Researcher: The target is the intein N-terminal splicing region from Butyrivibrio.

Target sequence: MGLNMENDDVEVKSTENKKKPTKKTKEMLEENANKIEELRQEQDSLSAVLMDLDNEENALGEKSALNMSVTHKKFGEGTVIKQDGKYIEVKFADVVKKFVLPGCIADKFLEVADNDTFEYYVKSNEIHKKRMNTELKIKSATFAIQRHEDAIEKLNAKFK

Starting nanobody, numbered sequentially along its chain: QVQLQESGGGLVQPGGSLRLSCAASGRISSNYVASWFRQAPGKEREFVAVARRSGGSAFYADSVQGRFTVSRDDAKNTVYLQMNSLKPEDTAVYYCAIGVFGSGSGYRIYWGQGTQVTVSA

Folding the sequences together gives this model.
């Protein structure tokens, strides 16, 4: 492994013949490795954002929606009769409908009279959206890293 | 499933030292970022230190720079926080957090349960 390429191994032999990378190939390998490192540093920064969002969510606390009174534009007044994580069932006059927290309240598909309850779900929804966007950026960087890793693999295959 | 357990907390006098450990149970690759956070009474949880992935630098909150050192031992799946020159304001519950990068989009954060550090005369 040297910085300089020696073209002494141009011929392919039946023994342990190893071609050395050209200067150009070595530069391409280094460029791909540098891009991977940049993308990993970006992911590490995005990881810190996700940890901060976990702290924000912890500080916000948990709020049960069970027995909460809500109003729907079409179905009128209803009461939350079941909650399973973010999923709630709301009983209106003659029907039970299922909704997903916090967006169903934050986006006013279900209205609540209590402003503190509304603000709780607005903050919860903002954290959720930021988390989703940040996770998507981590995923995008993962695919970019894979493309650079694939390029390195192809470049290295020239020496086998 | 990864679970984290901090240890090494305790009562120490100002100027003393403690070494916190964060041991991961379960299989993780070395493809992770490890951080320490702390929560003092009546305050929000705050960042303390991060050990980035292999080859990356450590980074510290200003309040602990020069006194605390984060390190990792990937063979033991353990992250450490060496705390020197401890001050009463370092009194807090200390949490480790590990962000694991999986293949594809499998990124996950795991949090420990915390260990109490009390710095008091």
């Amino acid at each position: 492994m040297g910085l300089n390429m020696e073209n002494d191994d141009v011929e392919v032999k039946s023994t342990e013949n190893k071609k050395k990378p050209t200067k150009k190939t070595k530069e391409m390998l280094e460029e791909n490795a540098n891009k991977i490192e940049e993308l990993r540093q970006e992911q590490d920064s995005l990881s810190a954002v996700l940890m901060d969002l976990d702290n924000e969510e912890n500080a916000l606390g948990e709020k049960s929606a069970l027995n909460m009174s809500v109003t729907h534009k079409k179905f009128g007044e209803g009461t939350v009769i079941k909650q399973d994580g973010k999923y709630i069932e709301v009983k209106f006059a003659d029907v039970v409908k299922k909704f997903v927290l916090p967006g169903c309240i934050a986006d006013k598909f279900l209205e609540v009279a209590d402003n503190d309850t509304f603000e709780y779900y607005v903050k919860s929804n903002e954290i959720h959206k930021k988390r989703m966007n940040t996770e998507l950026k981590i995923k995008s960087a993962t695919f970019a890293i894979q493309r650079h890793e694939d390029a390195i693999e192809k470049l290295n295959a020239k020496f086998k | 499933q990864v679970q984290l357990q901090e240890s090494g907390g305790g009562l120490v006098q100002p100027g003393g030292s403690l070494r916190l450990s964060c041991a991961a149970s379960g299989r993780i690759s070395s493809n992770y970022v490890a951080s320490w956070f702390r929560q003092a009474p009546g305050k929000e949880r705050e960042f303390v230190a991060v050990a980035r992935r292999s080859g990356g630098s450590a980074f510290y909150a200003d309040s602990v720079q020069g006194r605390f050192t984060v390190s990792r031992d990937d063979a033991k799946n353990t992250v450490y926080l060496q705390m020197n020159s401890l001050k009463p304001e370092d009194t807090a519950v200390y949490y480790c957090a590990i962000g694991v990068f999986g293949s594809g989009s499998g990124y996950r954060i795991y949090w420990g349960q915390g260990t109490q550090v009390t710095v008091s005369a």

Modeller: All structures and effects on binding here are a model's predictions, presumably reasonable guesses, and none is a measurement.

Researcher: The first trial is Y107H, in the binder's CDR3. What happens?

Modeller: Predicted affinity decreases sharply. The tyrosine hydrogen-bonds to target S47 and rests against target L50 and I138, whereas the histidine variant cannot be placed reliably. A smaller, more polar ring probably covers that hydrophobic patch less well. Y107 stays.

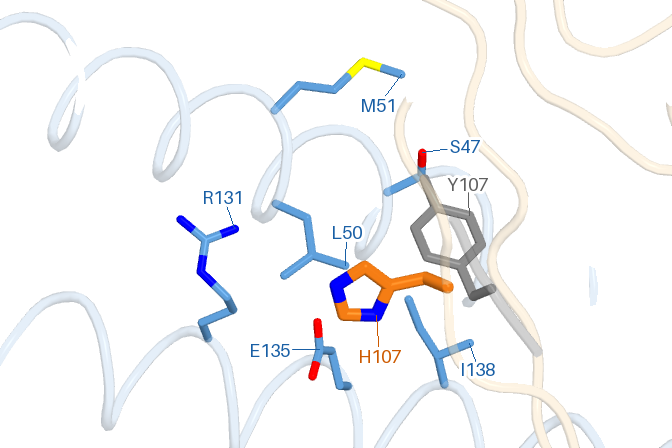
Y107H overlaid on the earlier pose near target S47, L50 and I138, with the old side chain gray, the new one orange and target residues blue. Throughout, dashed lines are the polar contacts of just the one model drawn; only those that persist from model to model count as bonds in the text.

Researcher: What about F101Y, in the same loop?

Modeller: The modelled interface deteriorates badly. The phenylalanine lies against target Q43 and I138, and with tyrosine the binding position becomes uncertain. The only addition is a hydroxyl, which may lack room or a hydrogen-bond partner there.

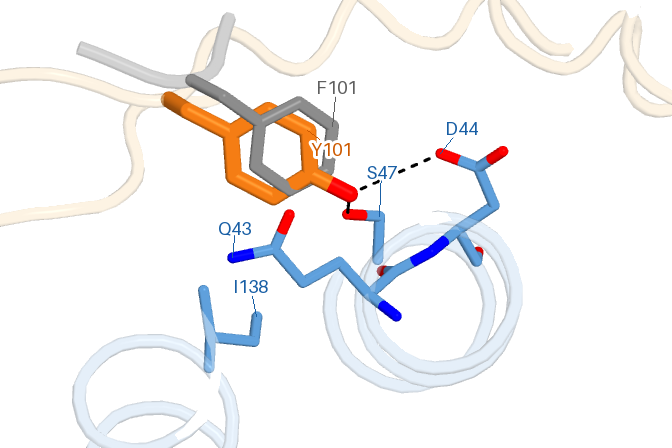
F101Y with target Q43, D44, S47 and I138.

Researcher: And F101L?

Modeller: That is expected to reduce affinity greatly. Leucine is still hydrophobic, but it yields no dependable pose. I infer that the shape and reach of the flat ring matter for spanning target Q43 and I138.

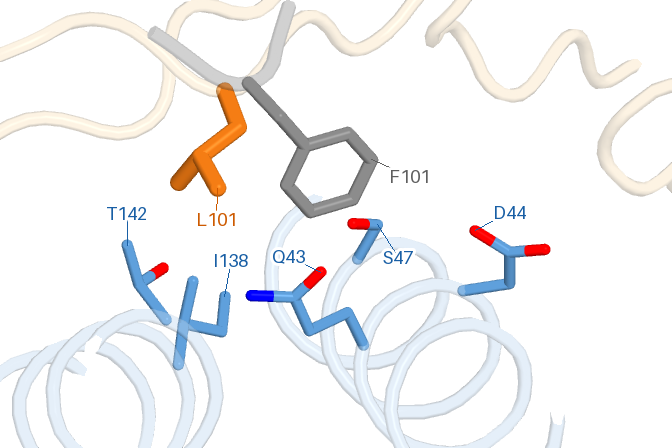
F101L beside target Q43, I138 and T142.

Researcher: How does F101H fare?

Modeller: Predicted affinity falls steeply, and the pose is again unresolved. Histidine is flat, but smaller and more polar. Taken together, these edits suggest that the starting design needs both the shape and the nonpolar character of F101, which is kept.

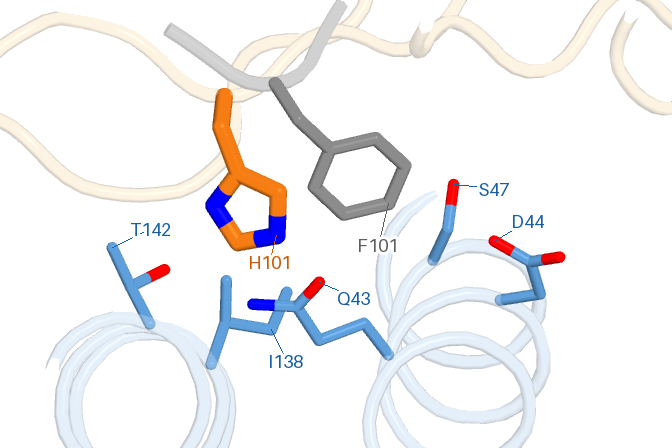
F101H superimposed on the earlier pose, near target Q43, I138 and T142.

Researcher: Next is R53D, in the binder's CDR2.

Modeller: The modelled interface deteriorates severely. The arginine forms a salt bridge with target D44 and hydrogen-bonds to target Q43 and the backbone of target R40. With aspartate, no clear binding position emerges. The edit removes a positive charge close to target R40, but it puts a short acid near target D44, probably exchanging attraction for repulsion.

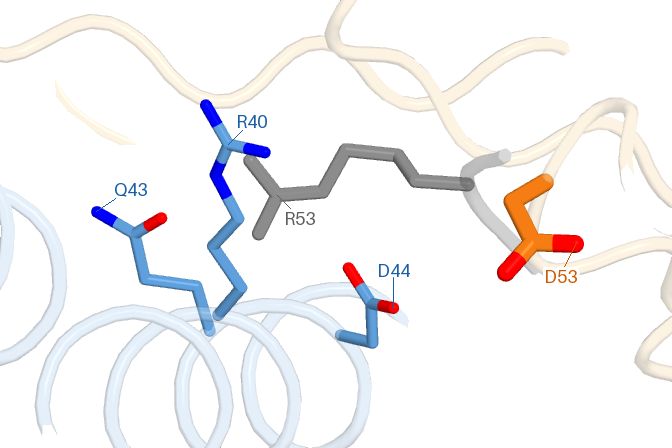
R53D set on the earlier pose with target R40, Q43 and D44.

Researcher: What does Y107W do to the starting design?

Modeller: It is expected to reduce affinity by a wide margin, and the model cannot settle on a pose. Tryptophan offers more hydrophobic surface but is bulkier and lacks the hydroxyl. Since histidine also fares poorly, tyrosine's particular size and polar tip seem to suit the space among target S47, L50 and I138.

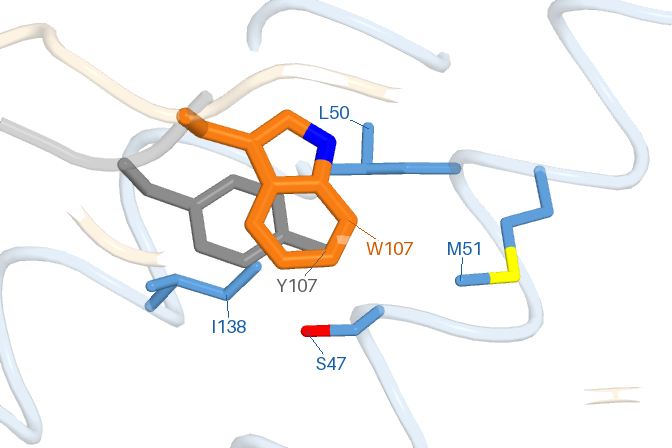
Y107W among target S47, L50, M51 and I138.

Researcher: And G99N, in CDR3?

Modeller: Predicted affinity is essentially unchanged. The glycine only grazes target S47 and M51, while asparagine hydrogen-bonds to the serine and leans on the methionine. The pose shifts: binder V33 reaches target M51, binder F37 meets target D52, and binder R45 hydrogen-bonds to target N55.

Meanwhile, binder R53 loses its hold on target R40, and binder F101 leaves target Q43. The gains and losses appear to cancel, so the starting design remains the best design so far.

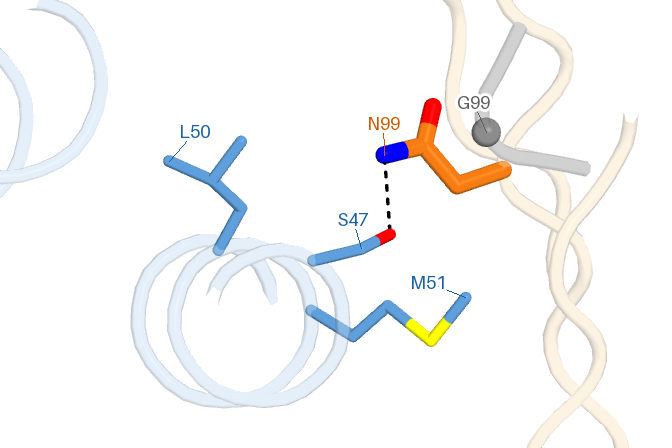
G99N with target S47, L50 and M51.

Researcher: What comes of R52H, in CDR2?

Modeller: The modelled interface deteriorates markedly, with no trustworthy placement of the binder. In the starting design this arginine merely brushes target D44, so its contacts do not explain so large a loss.

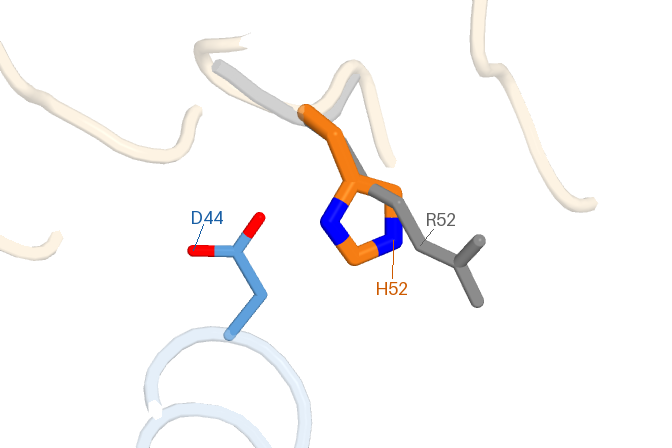
R52H overlaid on the earlier pose beside target D44.

Researcher: The next trial is G99L.

Modeller: Predicted affinity increases greatly. Where glycine hardly reaches the target, leucine nestles against target S47, L50 and M51. It plausibly fills a gap on this largely hydrophobic stretch of helix, which suits it better than asparagine's polar amide.

Elsewhere, binder F37 meets target D52, binder V50 touches target A48, and binder R52 hydrogen-bonds to the backbone of target Q41. Binder F101 loses contact with target Q43 and I138, and binder Y107 gives up its hydrogen bond to target S47, so those interactions seem dispensable in this setting. G99L is carried forward in the best design so far.

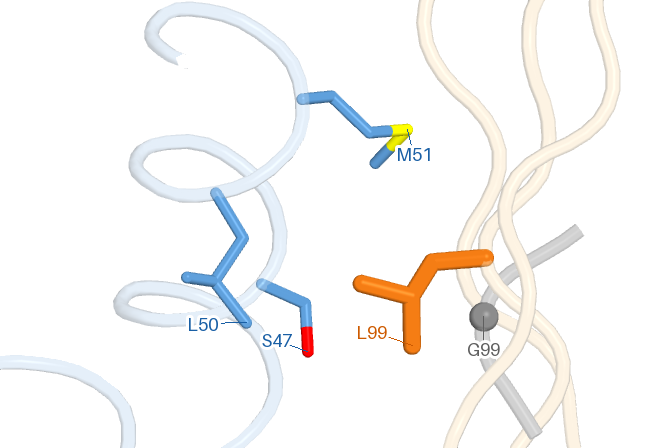
G99L beside target S47, L50 and M51.

Researcher: On that design, what does R53Y do?

Modeller: It is expected to reduce affinity substantially. The arginine has its salt bridge to target D44 and hydrogen bonds to target Q43 and R40, but tyrosine makes no lasting contact. Binder V33 also leaves target D44, and binder R52 moves from target Q41 to the like-charged target R40. A new hydrogen bond from binder S57 to target E37 does not compensate. As with aspartate, the likely cost is losing a long, positive side chain at target D44.

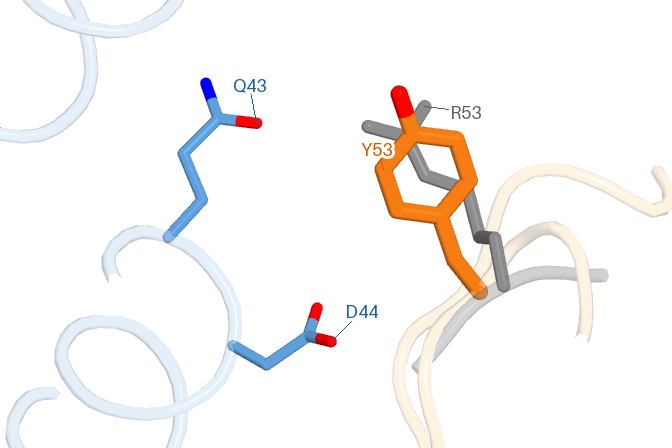
R53Y with target Q43 and D44, the earlier binder overlaid on the new pose.

Researcher: And R52T?

Modeller: Predicted affinity decreases heavily. In the best design so far, the arginine lies along target Q41 and D44, hydrogen-bonding to the Q41 backbone and to target S45. Threonine is too short to be likely to reproduce this, though the variant's pose is too uncertain to show the cause.

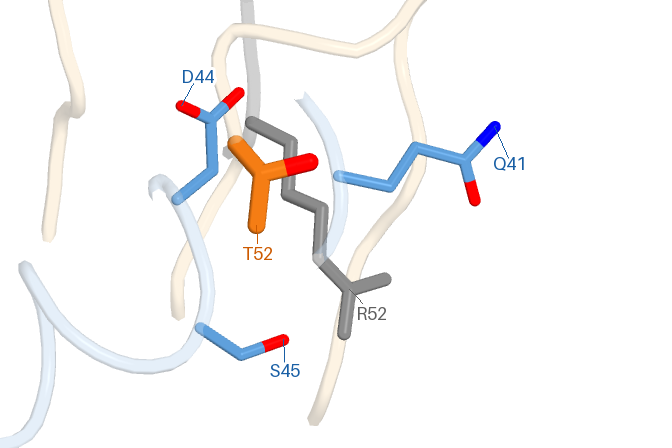
R52T placed on the earlier pose near target Q41, D44 and S45.

Researcher: What about R52P?

Modeller: The modelled interface holds about level. Proline gives up the arginine's hydrogen bonds but still touches target D44, and binder F59 gains contact with target S45. Losing those bonds therefore cannot by itself explain the threonine result. Perhaps proline's rigid ring supports a loop shape that threonine and histidine do not. With no clear gain, R52 stays.

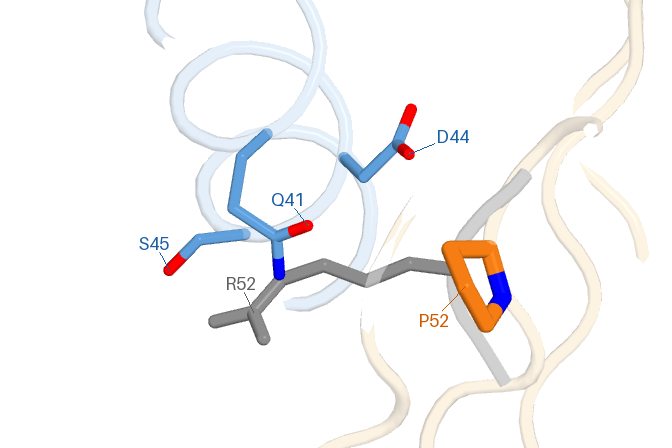
R52P with target Q41, D44 and S45.

Researcher: Back in CDR3, how does G104N fare?

Modeller: Predicted affinity stays about the same. The glycine just skims target T142, and asparagine finds no consistent partner. The position seems peripheral, and the edit is not kept.

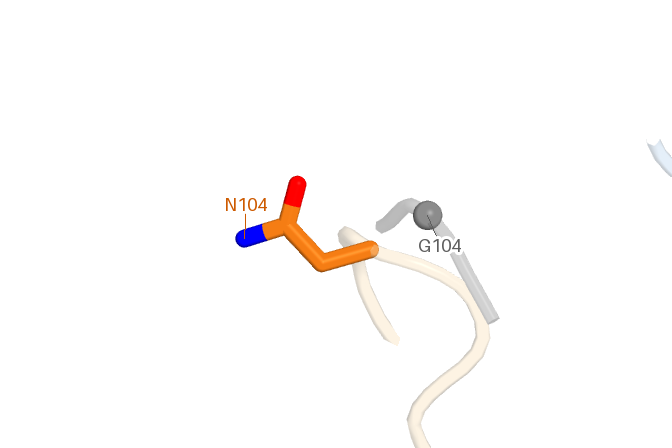
G104N, with no target residue near enough to draw.

Researcher: What happens with L99V?

Modeller: The modelled interface deteriorates sharply. Leucine reaches target S47, L50 and M51, while valine leaves the binder without a reliable pose. Valine is shorter and branches next to the backbone, so it may both miss that surface and constrain the loop. Hydrophobicity alone does not seem sufficient, and L99 stays.

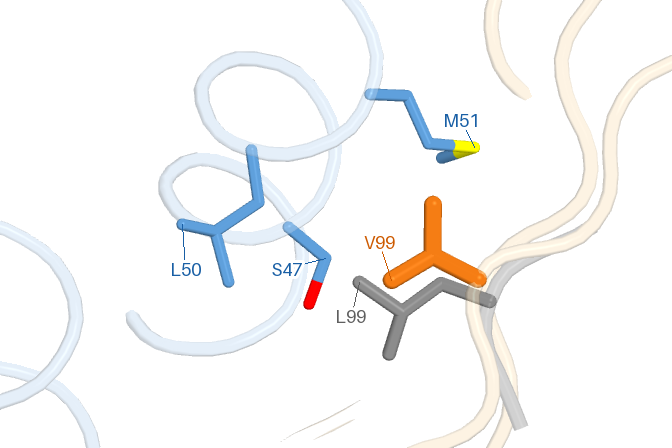
L99V superimposed on the earlier pose by target S47, L50 and M51.

Researcher: And S54I, in CDR2?

Modeller: No real change in affinity is expected. The serine is only marginally in touch with target E37, and isoleucine makes no persistent contact. The extra hydrophobic surface apparently has nothing to cover, so the serine is retained.

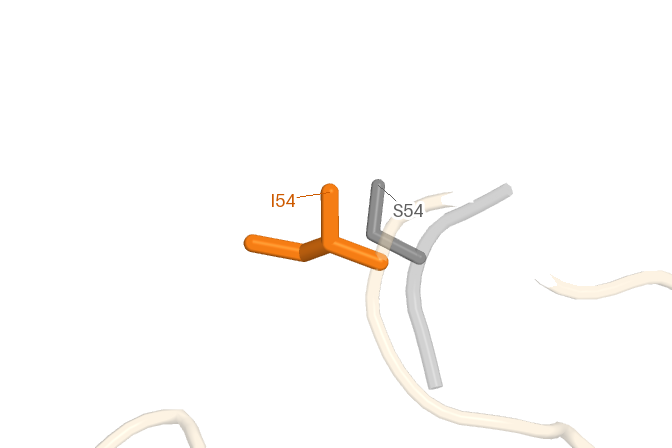
S54I, with no target residue within drawing range.

Researcher: What does V100L do, in CDR3?

Modeller: It is expected to enhance affinity. Neither valine nor leucine has a stable contact with the target here, although binder F37 gains one with target N55. The effect may be indirect, through the shape of CDR3, but the contacts do not establish that. The edit is kept.

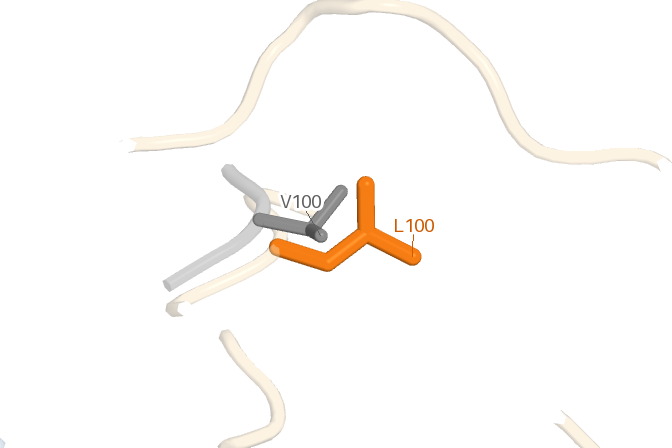
V100L, with no target residue close enough to show.

Researcher: Which design comes out best overall?

Modeller: The one carrying G99L and V100L. Its predicted affinity is far higher than that of the start, and its interface is modelled with confidence.

Final sequence: QVQLQESGGGLVQPGGSLRLSCAASGRISSNYVASWFRQAPGKEREFVAVARRSGGSAFYADSVQGRFTVSRDDAKNTVYLQMNSLKPEDTAVYYCAILLFGSGSGYRIYWGQGTQVTVSA

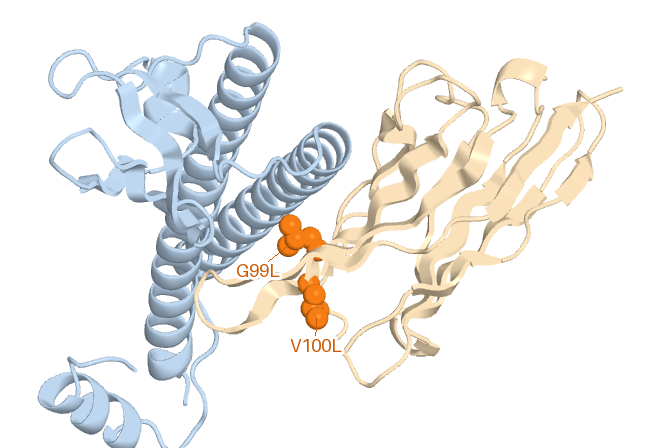
The final complex, with the target pale blue, the binder pale orange and the side chains changed by G99L and V100L as orange spheres.

Researcher: So what does this target want from a binder?

Modeller: The predictions favor hydrophobic cover over the helical surface around target S47, L50 and M51. Leucine at binder position 99 is central, supported by binder V33, F37 and I109. Leucine is also preferred over valine at binder position 100, without a steady contact of its own.

Around that patch they favor specific polar partners. Binder R53 supplies a long, positive side chain for target D44 and Q43. Binder R52 hydrogen-bonds to target Q41 and S45, though proline does about as well. In the final design, binder Y107 touches target L50 and hydrogen-bonds to target E135, while framework residues R45 and W111 of the binder engage target N55 and D54, respectively.

In the binder, the predictions argue against valine at 99, aspartate or tyrosine at 53, and histidine or threonine at 52. They also favor keeping F101 and Y107, although replacements there are tested only in the starting design and F101 has no steady target contact in the final one. The larger side chains tried at peripheral binder positions 54 and 104 bring no predicted benefit.